Designing a nanobody against a bacterial thioesterase-like protein

The target is a bacterial fluoroacetyl-CoA-specific thioesterase-like domain-containing protein, possibly just one domain of it.

Target sequence: MSTTNRIAPGLEGRLERVVDDRLITMHVGGRGVFATPAMIGLMEGASHKSVEDLLPEGHTTVGYEVHVRHLAPAAPGSTIVVTSRLTDVKGNKLYFDVACHQGELLLGSGTHKRAIVPADF

Starting nanobody, numbered sequentially along the chain: QVQLVESGGGLVQPGGSLRLSCAASRSIADFLVVGWYRQAPGKERESVASHIIGSTASYADSVKGRFTISRDNAKNTVYLQMNSLKPEDTAVYYCTTLGLRDGSDSWGQGTQVTVSS

Predicted starting complex, target first:
């Protein structure tokens, strides 16, 4: 089993979504707003996707740290874009910057850490 | 490419109960969101219940306290327990998932629930 050197800083992930009722929290009343756990889940997904095809055979990544601030709300029906960028690789550990935007508006940003592990872990 | 197959719909009297099942073709632990929508004749499709991984379930006001969404990861199945059914609950019910890895939508074919005396 070998680790490919194609997993290096600069790899990017991107997900674009319309905020529908599956991605909102209703505890604020009205039609609700884009939920923080949904934003974080999409950031994790973008990060995972950005490296998954480059992993050693029989391996995946698991997230173990999320350090993110949700800086602005987004209404249902908004189009949001989640991005990730691999910033560092240390052994089996992968470090990402993550962000979420609605057009020019930053909705949230931070960092995320994942570890390369066997797929049946 | 997730296949979702709903079952458990049918005809029930007001006040009755049904449990809908949604069997997925792959692990539901990989889904950011699992949920149920419904569409009554002549109306827009509406969210009934949803569960974002890592949070509590959300429900439409019209079903809160009567319906419960749940996941069974071992069986790759999402459930909707529907209690105290009313004629207004008559609709086609759709299972939906949003994939964690790629944000892909998946929808079932729907199952009819009819509440009438």
């Amino acid at each position: 089993m070998s680790t490919t050197n194609r997993i290096a800083p600069g790899l990017e992930g991107r997900l674009e979504r319309v905020v529908d009722d599956r991605l909102i929290t209703m505890h604020v009343g009205g039609r609700g707003v884009f939920a923080t756990p949904a934003m974080i889940g999409l950031m994790e997904g973008a990060s995972h996707k950005s490296v998954e095809d480059l992993l050693p055979e029989g391996h995946t990544t698991v997230g173990y740290e999320v350090h993110v601030r949700h800086l602005a709300p987004a209404a249902p029906g908004s189009t949001i874009v989640v991005t990730s960028r691999l910033t560092d690789v240390k052994g089996n550990k992968l470090y990402f910057d993550v962000a979420c935007h609605q057009g020019e508006l930053l909705l949230g940003s931070g960092t995320h850490k994942r570890a390369i592990v066997p797929a049946d872990f | 490419q997730v296949q979702l197959v709903e079952s458990g719909g049918g005809l029930v009297q007001p006040g009755g109960s049904l449990r809908l099942s949604c069997a997925a073709s792959r692990s539901i632990a990989d889904f950011l969101v699992v949920g149920w929508y419904r569409q009554a004749p002549g109306k827009e499709r509406e969210s009934v219940a949803s569960h974002i991984i890592g949070s509590t379930a959300s429900y439409a006001d019209s079903v809160k306290g009567r319906f419960t969404i749940s996941r069974d990861n071992a069986k790759n199945t999402v459930y909707l327990q529907m209690n105290s059914l009313k004629p207004e609950d008559t609709a086609v019910y759709y299972c939906t998932t949003l994939g964690l890895r790629d944000g892909s939508d998946s929808w079932g074919q729907g199952t009819q629930v009819t509440v009438s005396s």

Every structure and binding outcome here comes from computation rather than experiment.

Judged against the starting design, our first baseline, the T97E variant's predicted hold on the target is neither firmer nor looser. Thr97, in the binder's CDR3, only grazes target Arg22, and glutamate does the same. Its negative charge might seem a natural partner for arginine, but no salt bridge forms. Binder Leu98 settles against Arg22 without apparent benefit, and the mutation is not kept.

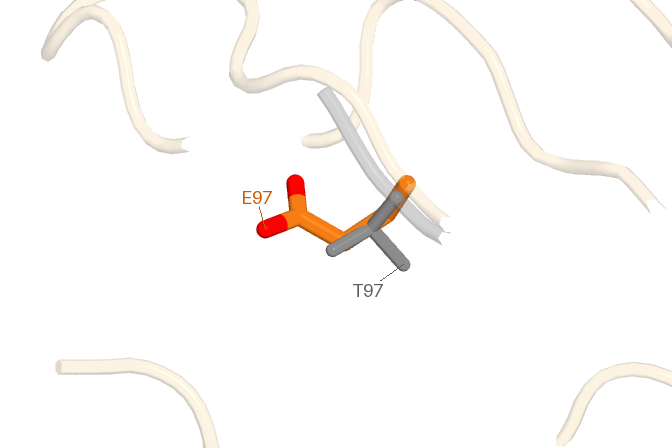
T97E, with no target residue near enough to draw; close-ups show old side chains in gray, new ones in orange and target residues in blue. Only one of the repeated predictions is pictured each time, with dashes for its possible hydrogen bonds; only those that persist from model to model count as bonds in the text.

The S55L+S58E+L98Y design has lower predicted affinity than the baseline. All three original residues make only light contact: CDR2 Ser55 with target Pro37, Ser58 with target Ile24, and CDR3 Leu98 with target Arg17 and Leu23. The variant cannot be placed confidently on the target. Each replacement is larger, so crowding is possible, but no single mutation can be blamed.

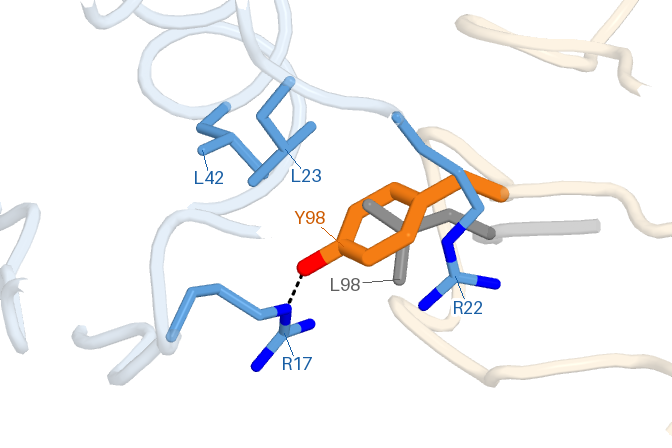
L98Y with target Arg17, Arg22, Leu23 and Leu42.

For L98M, the prediction is a neutral change. Methionine packs against target Arg17 and Leu23, which leucine only brushes. A flexible hydrophobic chain seems to suit this spot, but the closer contact brings no clear gain, and Leu98 stays.

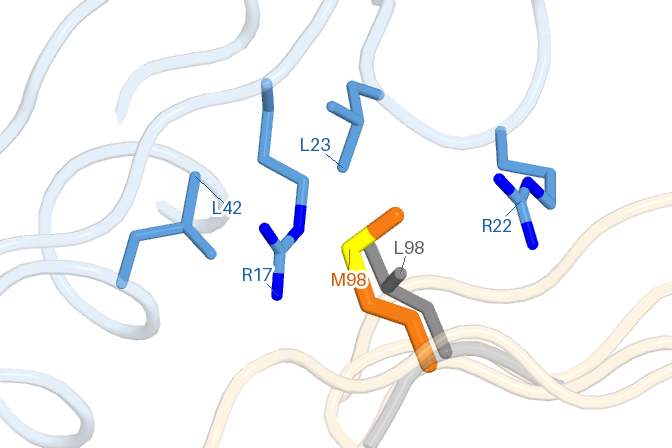
L98M beside target Arg17, Arg22, Leu23 and Leu42.

With I52K, predicted binding gets worse. Ile52 in CDR2 rests on a nonpolar patch made by target Leu23, in a loop, and Pro37 and Ala38, in a helix. With lysine, the pose becomes uncertain. The likely problem is losing a compact hydrophobic fit, made worse by bringing a charge to a patch that cannot pair with it.

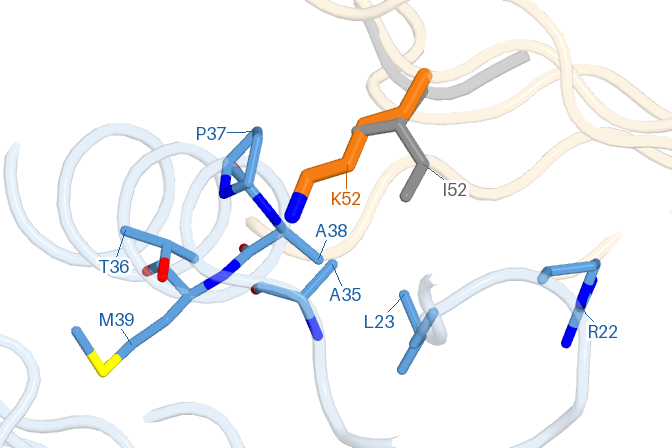
I52K laid onto the baseline pose, near target Leu23, Pro37 and Ala38.

Against the baseline, L32N+L98S+D105Q likely loses on binding, and by a wide margin. In the baseline, CDR1 Leu32 covers target Ala38, Gly41 and Leu42, Leu98 lies near target Leu23, and CDR3 Asp105 forms salt bridges with target Arg17 and Arg22. No reliable pose emerges for the variant. It gives up both hydrophobic surface and charge pairing, and we cannot separate their costs.

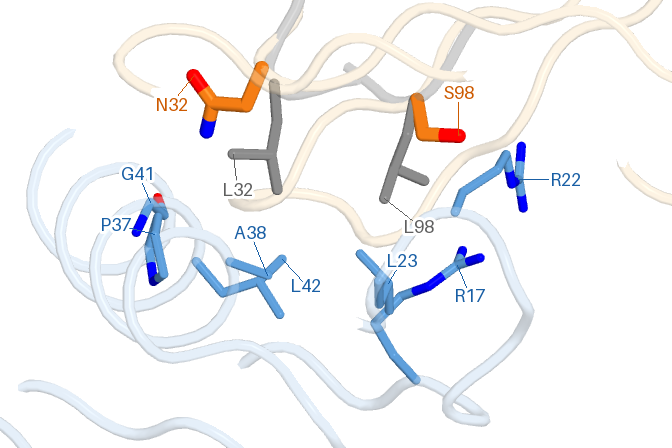
L32N+L98S laid onto the baseline pose, with target Arg17, Leu23, Ala38, Gly41 and Leu42.

The T96I variant's modelled hold on the target is looser than the baseline's. Thr96 in CDR3 both packs against target Arg22 and hydrogen-bonds to it. Isoleucine keeps the branched shape but replaces the hydroxyl with a bulkier nonpolar group, and its complex is poorly defined. A small polar side chain may be what fits here.

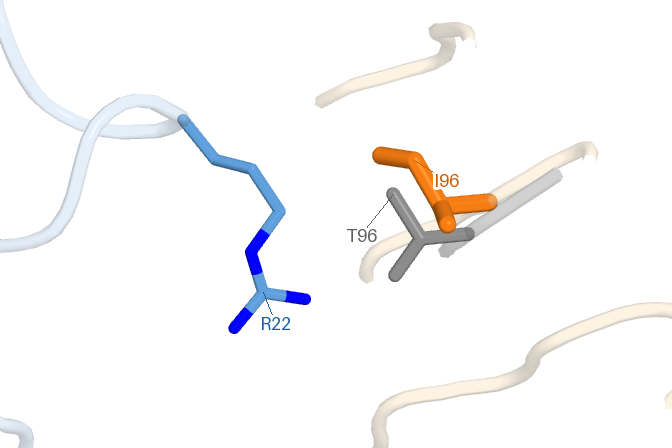
T96I next to target Arg22.

The S50G+I52P+S55R design has much lower predicted affinity. These CDR2 mutations remove Ser50, which skims target Asp21 and Arg22, along with Ile52 on the nonpolar patch and Ser55 near target Pro37. The model finds no convincing placement. Glycine loosens a backbone and proline constrains it, so the loop may change shape as well as lose the isoleucine's packing.

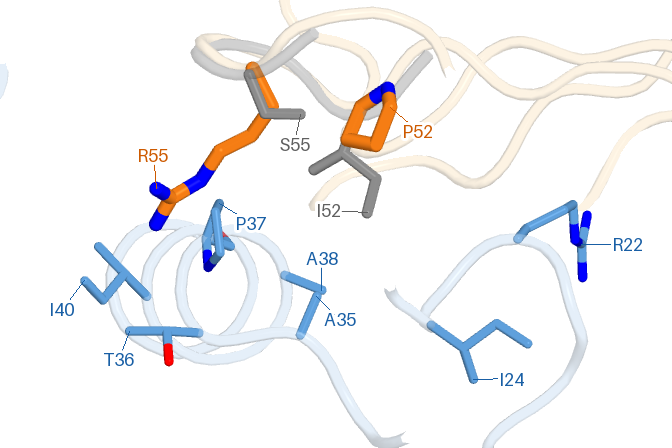
I52P+S55R laid onto the baseline pose, near target Arg22, Ile24, Pro37 and Ala38.

For T96Q, the prediction is a setback. Glutamine can hydrogen-bond, yet it does not stand in for threonine at target Arg22, and the binding position is left in doubt. Polarity alone seems insufficient, perhaps because the longer chain puts its polar group in the wrong place.

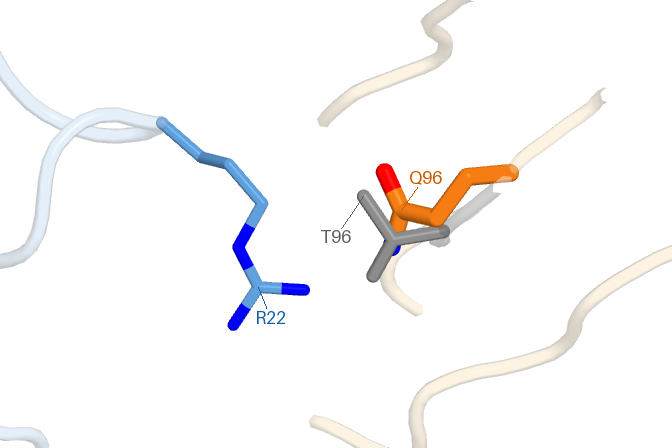
T96Q next to target Arg22.

When it comes to I52M+R101K+D102S, predicted binding gets worse. Besides Ile52, this alters CDR3 Arg101, which lies against target His48, and Asp102, which grazes target Leu15. There is no dependable pose to inspect. Methionine is hydrophobic but lacks isoleucine's branching, which could matter, although either CDR3 mutation might also be responsible.

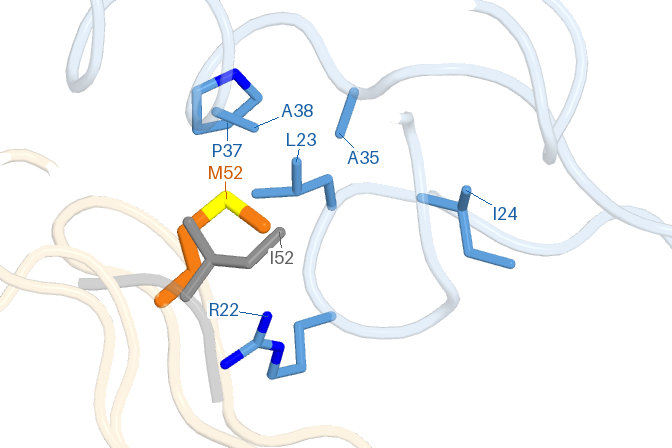
I52M among target Arg22, Leu23, Pro37 and Ala38.

Against the baseline, T96E likely loses on binding. Glutamate could in principle replace threonine's hydrogen bond to target Arg22 with a salt bridge, but the variant has no well-supported pose. Nonpolar, polar and acidic replacements have now all fallen short. All are larger than threonine, which suggests that size and hydroxyl placement matter more than charge.

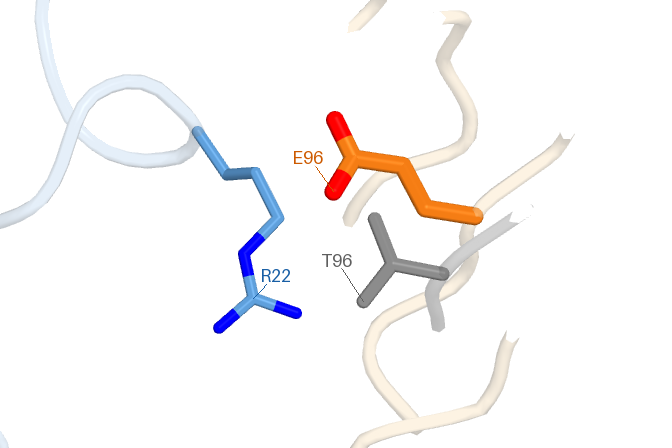
T96E next to target Arg22.

The L98A variant's predicted grip is looser than the baseline's. Leu98 makes only glancing contact with target Arg17 and Leu23, yet trimming it to alanine leaves the pose unresolved. Since methionine is tolerated, a sizeable aliphatic chain probably helps fill space or support CDR3.

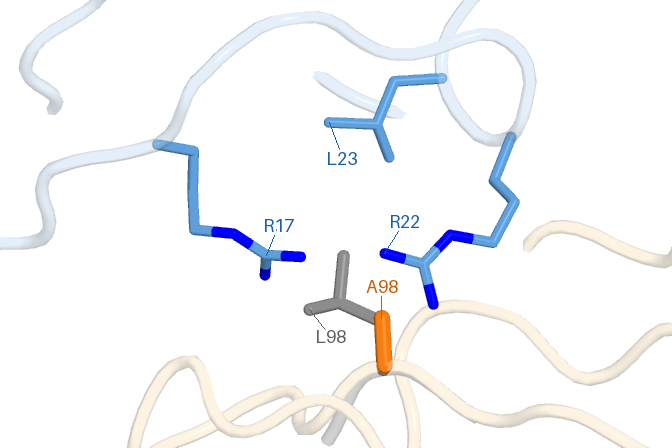
L98A with target Arg17, Arg22 and Leu23.

The G103L design has much higher predicted affinity than the baseline. Gly103 in CDR3 offers only a backbone hydrogen bond to target Arg17. Leucine gives that up and packs against target Leu15, on a strand, and Leu42, Gly45 and Lys49, on the helix. Having no side chain, Gly45 leaves room for a visitor, while the leucines and the lysine's carbon stem offer nonpolar surface. Covering this patch probably explains the gain, and G103L becomes the baseline.

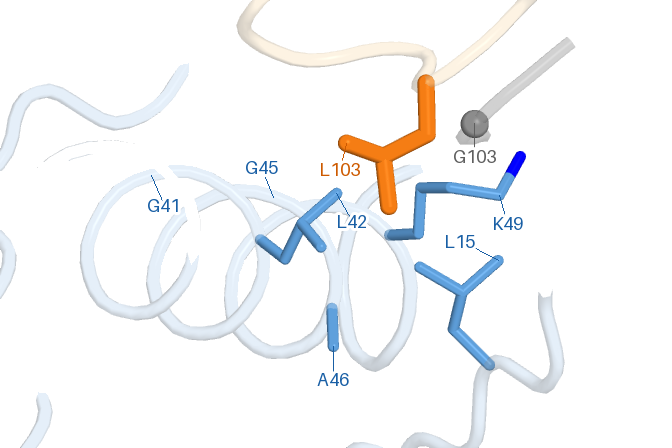
G103L against target Leu15, Leu42, Gly45 and Lys49.

For L32W+L103Y+D105W, the prediction is a large setback. Aromatic rings replace Leu32 on target Gly41 and Leu42, Leu103 on its new patch, and Asp105 at target Arg17 and Arg22. The nanobody no longer docks with any confidence. The rings may be too bulky, and tryptophan cannot make aspartate's salt bridges, but the effects are entangled.

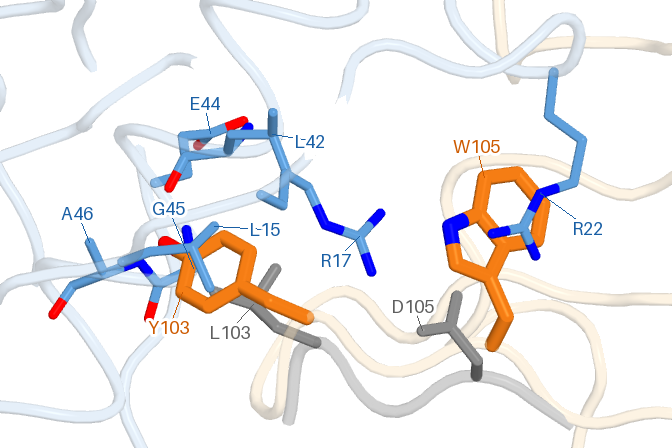
L103Y+D105W laid onto the baseline pose, with target Leu15, Arg17, Arg22, Leu42 and Gly45.

With I53R, predicted binding gets better. Ile53 in CDR2 only brushes target Pro37. Arginine retains that light contact and also reaches toward target Glu44 on the helix. Attraction between opposite charges is a plausible reason, though no salt bridge appears and such faint contacts do not fully explain the result. I53R joins G103L in the baseline.

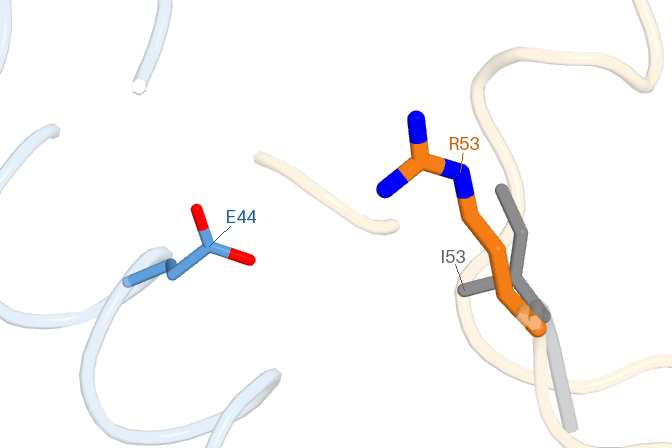
I53R and target Glu44.

Against this baseline, R53H+L98G+L100T likely loses heavily on binding. It shortens Arg53 near target Glu44, strips away Leu98, which now packs on target Arg17, and changes CDR3 Leu100, which skims target Gly41 and Gly45. No trustworthy pose results. The loss agrees with the earlier alanine at position 98, but the other mutations may contribute.

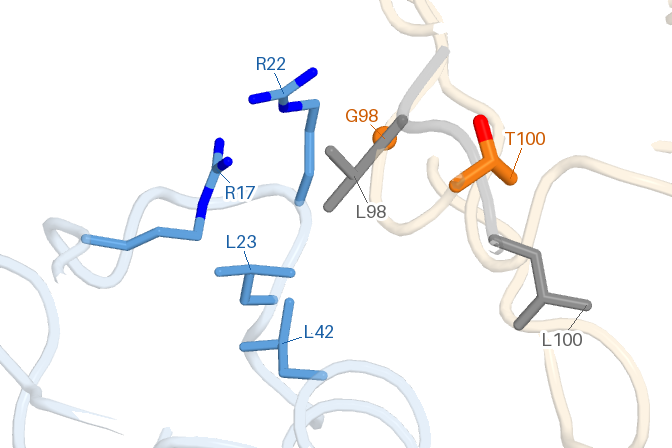
L98G+L100T laid onto the baseline pose, with target Arg17, Arg22, Leu23 and Leu42.

Judged against the baseline, the A57P+L100A+R101K variant's predicted hold is firmer. Binder position 57 in CDR2 has no steady target contact before or after, and Ala100 skims target Gly41 and Gly45 as leucine did. Arg101 by now packs on target His48 and hydrogen-bonds to target Thr60. Lysine keeps both and adds a hydrogen bond to the backbone of target Thr61, despite lying near the like charge of target Arg114. Binder Ser50 also closes onto target Arg22.

The new hydrogen bond is an attractive explanation, but R101K is never tested alone and also appeared in a weaker combination. Proline might help by stiffening CDR2. All three mutations are carried forward together.

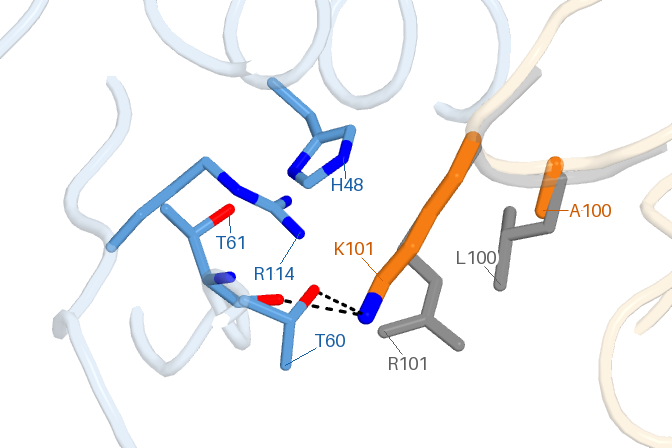
R101K+L100A with target His48, Thr60, Thr61 and Arg114.

The L32I design matches the baseline in predicted affinity. Isoleucine covers target Gly41 and Leu42 just as leucine does, so this spot seems to accept either branching pattern. Binder Arg53 forms a salt bridge with target Glu44 in this model, without an overall gain. Leu32 stays.

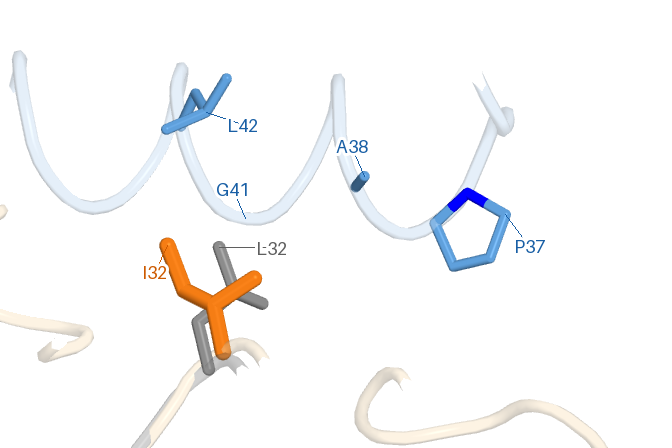
L32I beside target Pro37, Ala38, Gly41 and Leu42.

For S50Q+I52Y+K101T, the prediction is a major setback. Gln50 trades serine's packing on target Arg22 for contact with target Met26 and a hydrogen bond to the backbone of target Asp21. Tyr52 keeps the nonpolar patch and bonds to the Arg22 backbone. Thr101, however, rests on target Gly45, losing lysine's contacts with His48, Thr60 and Thr61.

The whole nanobody shifts. Binder Tyr37, Ser58 and Leu103 gain contacts, but Val33 leaves target Arg22, Ser47 leaves target Asp21, and Leu103 leaves target Gly45. New hydrogen bonds apparently do not compensate for the disturbed fit, though no one mutation is isolated as the cause.

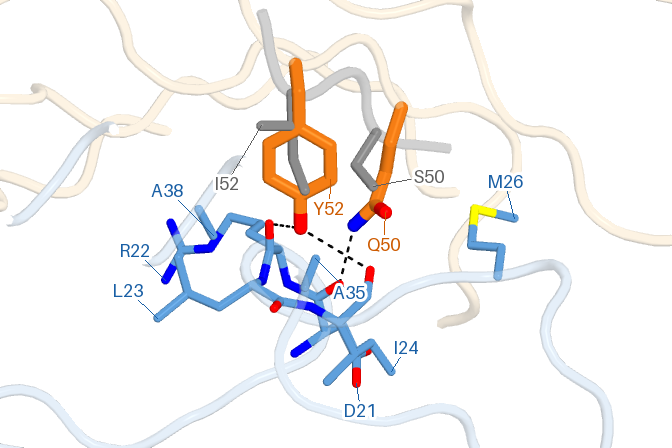
I52Y+S50Q near target Asp21, Arg22, Leu23, Met26 and Ala38.

The best design overall is I53R+A57P+L100A+R101K+G103L. It has a confidently modelled interface and is predicted to bind far better than the starting nanobody.

Final sequence: QVQLVESGGGLVQPGGSLRLSCAASRSIADFLVVGWYRQAPGKERESVASHIRGSTPSYADSVKGRFTISRDNAKNTVYLQMNSLKPEDTAVYYCTTLGAKDLSDSWGQGTQVTVSS

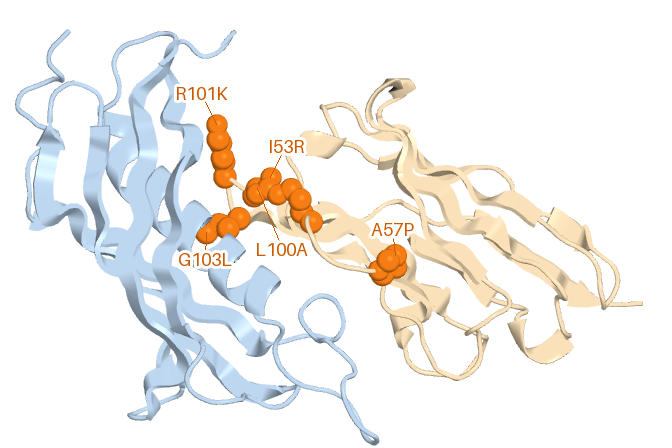
The final complex, with the target in pale blue, the binder in pale orange and the mutated side chains as orange spheres.

The predictions favor a binder that surrounds target Arg22 and covers the nonpolar surface along the nearby helix. Around Arg22, they favor keeping the small hydroxyl side chain of Thr96 and the negative charge of Asp105, which also pairs with target Arg17. Binder Val33, Tyr37, Ser50 and the Thr97 backbone complete this site, with Ser47 against target Asp21.

On the nonpolar surfaces, they favor medium-sized aliphatic side chains: above all leucine at binder position 103, over target Leu15, Leu42, Gly45 and Lys49, then isoleucine at 52, leucine or isoleucine at 32, and leucine or methionine at 98. Long basic residues suit the edges, with Arg53 near target Glu44 and Lys101, supported only alongside Pro57 and Ala100, reaching target His48, Thr60 and Thr61.

The predictions argue against enlarging Thr96, putting lysine at 52 or shrinking Leu98. Aromatic replacements at the packing positions and removal of Asp105 also look unfavorable, though that evidence comes only from combined mutations.